Tuning a Nanobody Against an Integrase N-Terminal Domain

The target is an integrase SAM-like N-terminal domain-containing protein from Comamonas, possibly represented here by a single domain: METLLQKQLDTFDRQVKNGQMSPSTYNGYAKAITGERMRRWHRLQIGKVLPSLLRDWVSEMDCTSKAIRNMLTPLRSLFEDAVNDELIDFNPF

The starting binder is a nanobody of 113 residues: QVQLQESGGGLVQPGGSLRLSCAASGTEVSLVKMGWYRQAPGKERELVASIRVFGRTDYAESVEGRFTISRDNVKNTLYLQMNSLKPEDTAMYYCRDERLGSWGQGTQVTVSS

Predicted starting complex, target first:
């Protein structure tokens, strides 16, 4: 999923340049995406992300609501785009 | 505010090596795409190398295999290792934060026979 996560960061870069996203919001997403809690997703193929894996992952979290949101928002968008691009059949969220 | 300060340029003989540094503040080099550019007198500024957040690197064809872009996240510093330098590498070298388009002031590299 690193390639798809990098594409998401490239999209966020454009949104910062267009004024649609603040640099602070970008930093929050970039820190979450590159952080240790998301490392399990980096090398996993998108089609192997099961709903149960996501539920278990979220249940393990001991962090702030903002930190959780900064991880979930880019992932939801990534999976939604992947369904629209026909890379997967359904969004596992 | 993003501030970028290049250093490590100088005069070197053909075949020599230099390492350029770009100290950053107001941005984190590990969280954004970073680039090195160069501009020779009378020419347009051109991309030399870039590094993406997940570490993919891209190089201009003229420098591939001779130059290496890297970063140190602890020092918040971007590097360009330049080996096998040629007179045509003579230019002002700039680092860039590609997210905001911020530029450093540049460091001069001169390769002279």
């Amino acid at each position: 999923m690193e390639t798809l996560l990098q594409k998401q960061l490239d999209t966020f870069d454009r949104q910062v340049k267009n004024g649609q996203m603040s640099p602070s919001t970008y930093n929050g997403y970039a820190k979450a995406i590159t952080g240790e809690r998301m490392r399990r997703w980096h090398r996993l193929q998108i089609g192997k992300v099961l709903p149960s894996l996501l539920r278990d992952w979220v249940s393990e979290m001991d962090c702030t609501s903002k930190a959780i949101r900064n991880m979930l928002t880019p992932l939801r968008s990534l999976f939604e785009d992947a369904v629209n691009d026909e890379l997967i059949d359904f969004n596992p969220f | 505010q993003v501030q970028l300060q290049e250093s490590g340029g100088g005069l070197v003989q053909p075949g020599g090596s230099l390492r350029l540094s770009c100290a950053a503040s107001g941005t984190e080099v590990s969280l954004v795409k970073m680039g090195w550019y160069r501009q020779a007198p009378g020419k347009e500024r051109e991309l030399v190398a870039s590094i993406r957040v997940f570490g993919r690197t891209d190089y201009a064809e003229s420098v591939e295999g001779r130059f290496t872009i890297s970063r140190d996240n602890v020092k918040n510093t971007l590097y360009l290792q330049m080996n096998s330098l040629k007179p045509e590498d003579t230019a002002m070298y700039y680092c860039r934060d590609e997210r905001l388009g911020s530029w450093g002031q540049g460091t001069q590299v001169t390769v002279s026979s």

The site lies on the target's helices. From the binder's CDR1, Glu28 forms a salt bridge with target Lys31, while Leu31 and Val32 lie against the surface around target Tyr26, Ala30 and Lys31. From CDR2, Arg52 pairs with target Asp10, and Val53 and Phe54 cover the region around target Gln6 and Leu9. From CDR3, Glu98 makes a backbone hydrogen bond to target Lys17, and Arg99 reaches target Asp13, Val16, Tyr26 and Asn27. Numbering runs sequentially along each chain, without an antibody scheme.

All structures and binding outcomes here are computed predictions, not assay results. Each variant is built on and compared with the best design so far, called the incumbent.

With R99A and L100R in CDR3, the target is predicted to be engaged less well than by the starting design. Binder Arg99 lay against target Asp13, Val16 and Tyr26 and hydrogen-bonded to Asn27, while Leu100 only grazed Val16. The variant cannot be placed reliably. Alanine probably leaves too little side chain at 99, though the added charge at 100 may also matter.

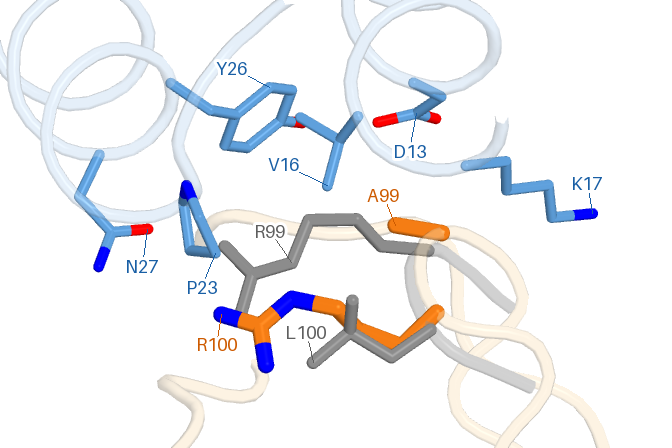
R99A and L100R near target Asp13, Val16, Tyr26 and Asn27, with old side chains in gray, new ones in orange and target residues in blue. Each close-up shows one of several predicted models, with close polar atoms joined by dashes; the text goes by what most predictions agree on, which may be fewer bonds.

The R52G variant is predicted to bind more weakly than the incumbent. In CDR2, Arg52 rested on target Gln6 and formed the salt bridge with Asp10. Glycine can do neither with a side chain and may loosen the loop, but no dependable model of the complex emerges to show this.

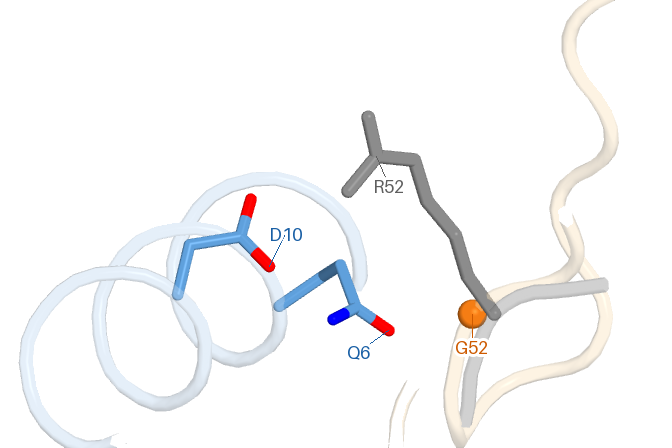
R52G with target Gln6 and Asp10.

L31F in CDR1 is expected to lower affinity. Binder Leu31 packed against target Ala30 and Lys31 and made a backbone hydrogen bond to Tyr26. Phenylalanine is also nonpolar, but flatter and more rigid. Its placement is uncertain, so the contacts offer no explanation.

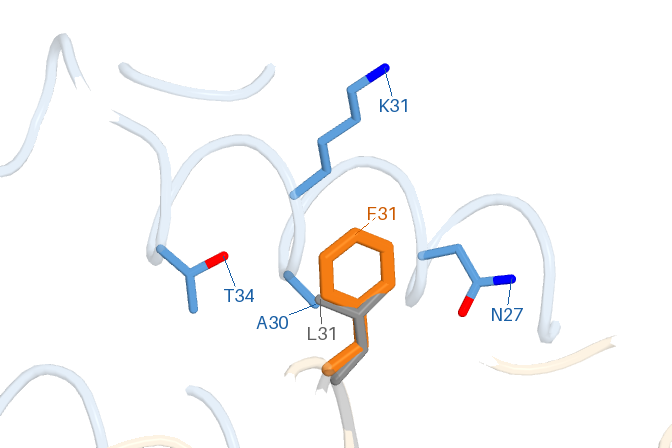
L31F with target Asn27, Ala30, Lys31 and Thr34.

The CDR2 pair V53Y and F54S underperforms the incumbent in the prediction. Binder Val53 touched target Leu9, and Phe54 sat among Glu2, Leu5, Gln6, Leu9, Ile33 and His42; both made backbone hydrogen bonds to Gln6. The variant has no well-defined binding position. Serine plausibly leaves this largely hydrophobic pocket empty, although crowding by Tyr53 could contribute.

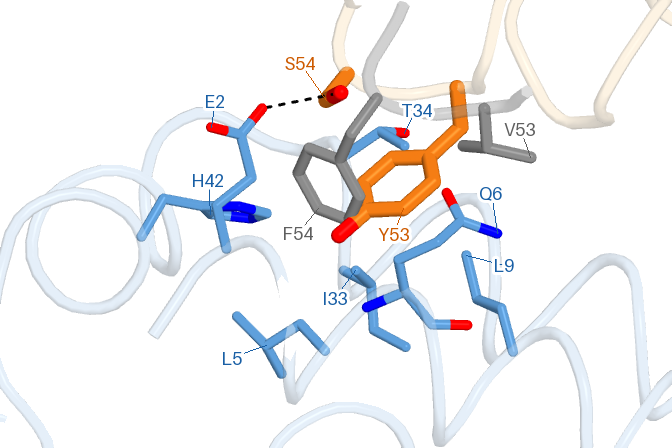
V53Y and F54S with target Leu5, Gln6, Leu9, Ile33 and His42.

Next, F54Y and R99Y together lower predicted binding. The first adds a hydroxyl to the ring lying by target Leu5, Leu9 and Ile33, and the second replaces a flexible chain with a bulky ring by target Asp13 and Tyr26. Either might fit poorly, and the unresolved complex does not distinguish them.

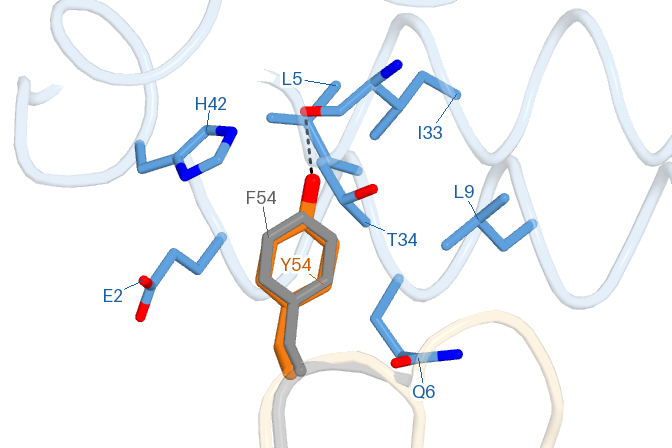
F54Y with target Leu5, Gln6, Leu9, Ile33 and His42.

With R99H in place, the target is predicted to be engaged better than by the incumbent. Binder His99 keeps arginine's packing against target Asp13, Val16 and Tyr26, but hydrogen-bonds to Asp13 instead of Asn27. A compact polar ring seems suited to a spot that combines a carboxylate with nonpolar surface. This variant becomes the incumbent.

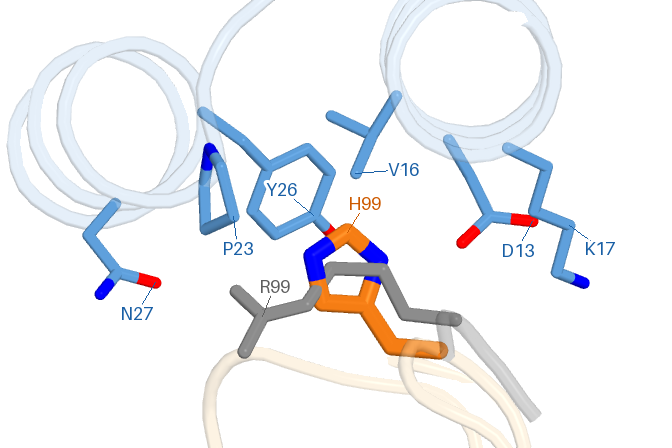
R99H with target Asp13, Val16, Tyr26 and Asn27.

The variant combining L31S in CDR1 and E98L in CDR3 is modelled as the weaker binder. Both positions retain their backbone hydrogen bonds, to target Tyr26 and Lys17 respectively, but Ser31 gives up leucine's packing on target Ala30 and Lys31. That loss is a likely cause, though removing the acid at 98 may share responsibility.

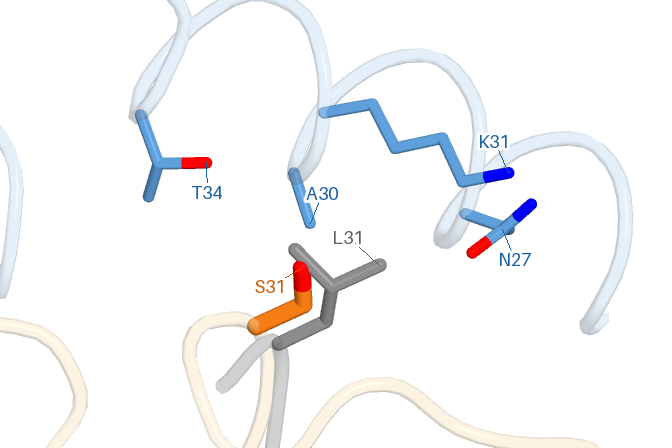
L31S with target Asn27, Ala30, Lys31 and Thr34.

F54M in CDR2 is expected to raise affinity. Binder Met54 touches the same target residues as phenylalanine, including Leu5, Leu9 and Ile33, and keeps the backbone hydrogen bond to Gln6. The contacts alone do not explain the gain, but a flexible nonpolar chain may follow the pocket's shape more closely than a rigid ring. The incumbent now carries Met54 and His99.

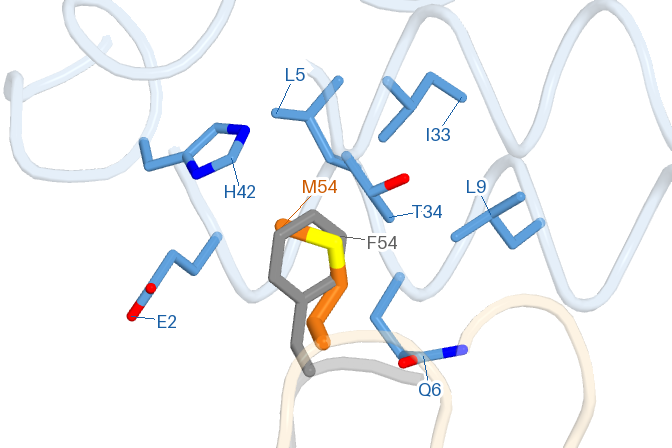
F54M with target Leu5, Gln6, Leu9, Ile33 and His42.

E98D roughly matches the incumbent in predicted binding. This CDR3 position holds target Lys17 through a backbone hydrogen bond both before and after, so shortening the acidic side chain apparently costs little. The incumbent keeps Glu98.

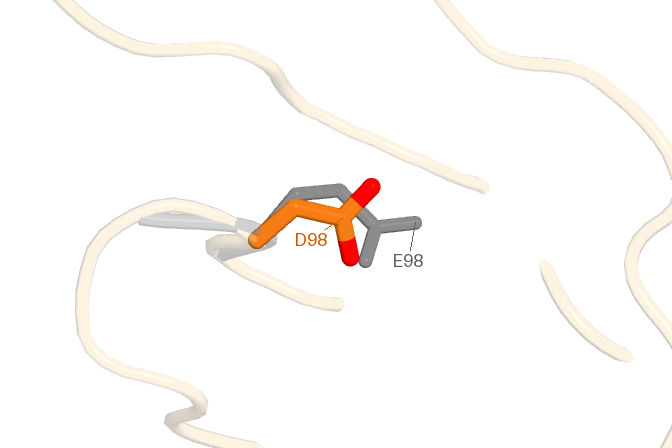
E98D, with no target residue near enough to be drawn.

In CDR1, V32A lowers predicted binding. Binder Val32 only brushes target Tyr26 in the incumbent, and alanine does the same. The contacts do not account for the decline; valine may help support the loop itself.

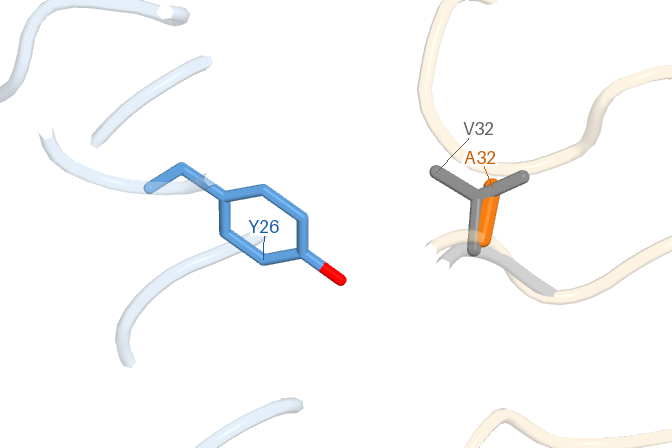
V32A with target Tyr26.

With S30P and L31I in CDR1, the target is predicted to be engaged far less well. Binder Ser30 had only a glancing contact with target Thr34, whereas Leu31 lay on Ala30 and Lys31 and bonded to Tyr26. The variant cannot be docked with confidence. Proline restricts the backbone and isoleucine branches close to it, so either could distort the loop.

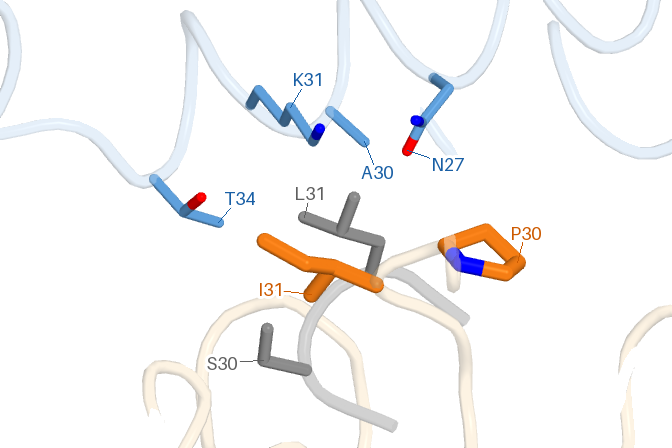
S30P and L31I with target Asn27, Ala30, Lys31 and Thr34.

The M54Q variant is predicted to bind far more weakly than the incumbent. Glutamine resembles methionine in length and flexibility, but brings a polar amide to the pocket lined by target Leu5, Leu9 and Ile33. No reliable bound arrangement is found. Because size changes so little, the comparison suggests that this position needs nonpolar character.

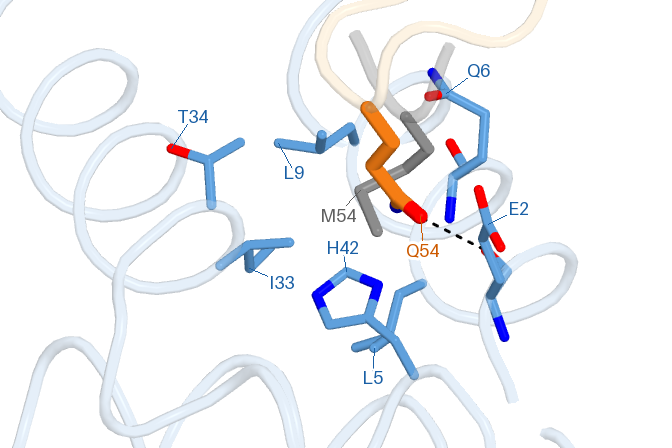
M54Q with target Leu5, Gln6, Leu9, Ile33 and His42.

H99P in CDR3 is expected to lower affinity sharply. Binder Pro99 still touches target Asp13, but loses the hydrogen bond to it and the packing on Val16 and Tyr26. This supports the inference that histidine's reach and polarity both matter, although proline may also bend the loop.

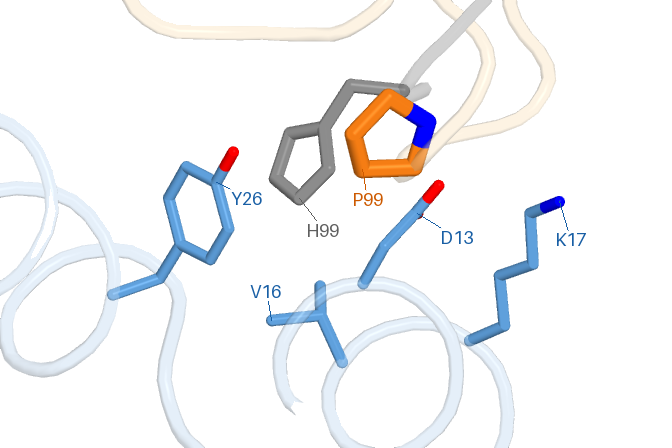
H99P with target Asp13, Val16, Lys17 and Tyr26.

R52G, now tried alongside Met54 and His99, underperforms the incumbent in the prediction. Binder Gly52 scarcely reaches target Gln6 and has no salt bridge with Asp10. The distant bridge from binder Glu28 to target Lys31 also disappears, suggesting a shift that extends beyond CDR2.

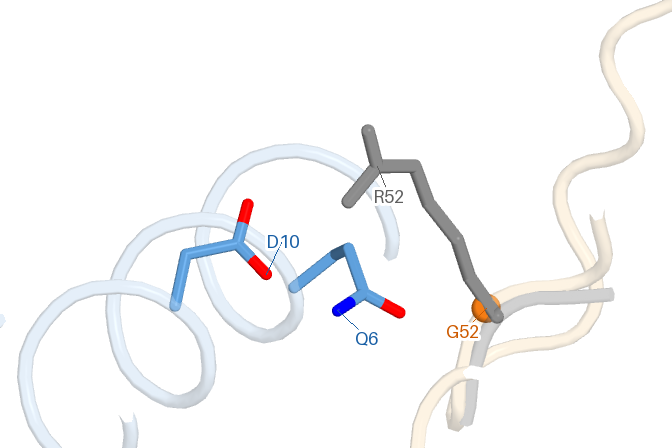
R52G with target Gln6 and Asp10.

Together, L31Y in CDR1 and L100I in CDR3 greatly lower predicted binding. Binder Tyr31 preserves leucine's contacts with target Tyr26, Ala30 and Lys31. Ile100 loses the faint contact with target Val16, and the bridge from binder Glu28 to target Lys31 is absent. These differences do not clearly explain so large a drop, and neither change can be singled out.

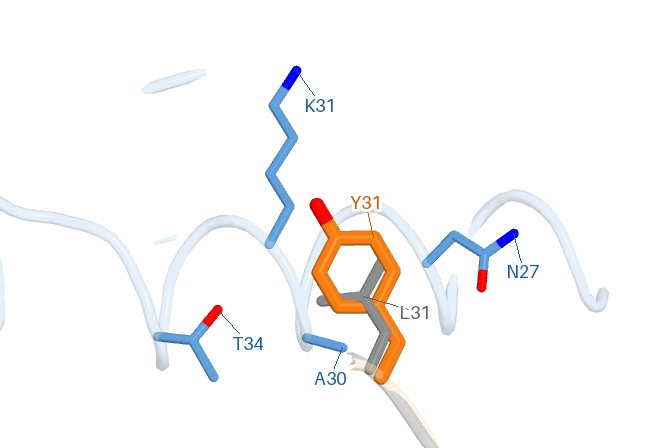
L31Y with target Asn27, Ala30, Lys31 and Thr34.

With L31W in CDR1 and R52E in CDR2, the target is predicted to be engaged better than by the incumbent. Binder Trp31 keeps the backbone hydrogen bond to target Tyr26 and extends the packing on Ala30 and Lys31 to Asn27. Glu52 still rests on target Gln6, but places a like charge near Asp10, and binder Glu28 loses its salt bridge. The broad indole may outweigh these apparent costs, although neither change is tested alone. Glycine's shortfall at 52 may therefore reflect lost packing or added flexibility more than lost charge. Both changes are kept.

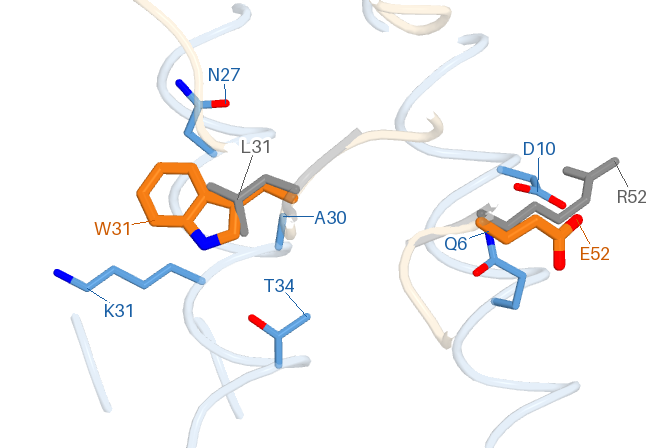
L31W and R52E with target Gln6, Asp10, Asn27, Ala30 and Lys31.

The best design overall carries L31W, R52E, F54M and R99H. It is predicted to bind far better than the starting nanobody, with moderate confidence in the modelled interface.

Its sequence is: QVQLQESGGGLVQPGGSLRLSCAASGTEVSWVKMGWYRQAPGKERELVASIEVMGRTDYAESVEGRFTISRDNVKNTLYLQMNSLKPEDTAMYYCRDEHLGSWGQGTQVTVSS

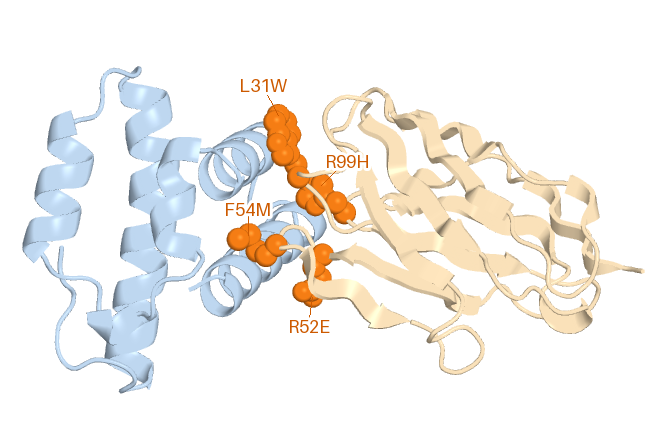
The final complex, with the target in pale blue, the binder in pale orange and side chains that differ from the start as orange spheres.

For this target, the predictions favor an interface carried mainly by binder positions 31, 54 and 99. Position 54 calls for a flexible nonpolar side chain, best methionine among those tried, against target Leu5, Leu9 and Ile33. Position 99 favors histidine, which bonds to target Asp13 while covering Val16 and Tyr26. At 31, tryptophan spanning target Asn27, Ala30 and Lys31 is favored in combination with Glu52, but the phenylalanine and tyrosine variants warn that an aromatic ring is not enough.

In supporting roles, the predictions favor a side chain at 52 that reaches target Gln6, not necessarily a positive one, valine retained at 32 and 53, and either acid at 98. They argue against a polar residue at 54, glycine at 52, proline at 99 and alanine at 32, and suggest caution with proline at 30 or changes at 100, which appear only in paired changes predicted to weaken binding.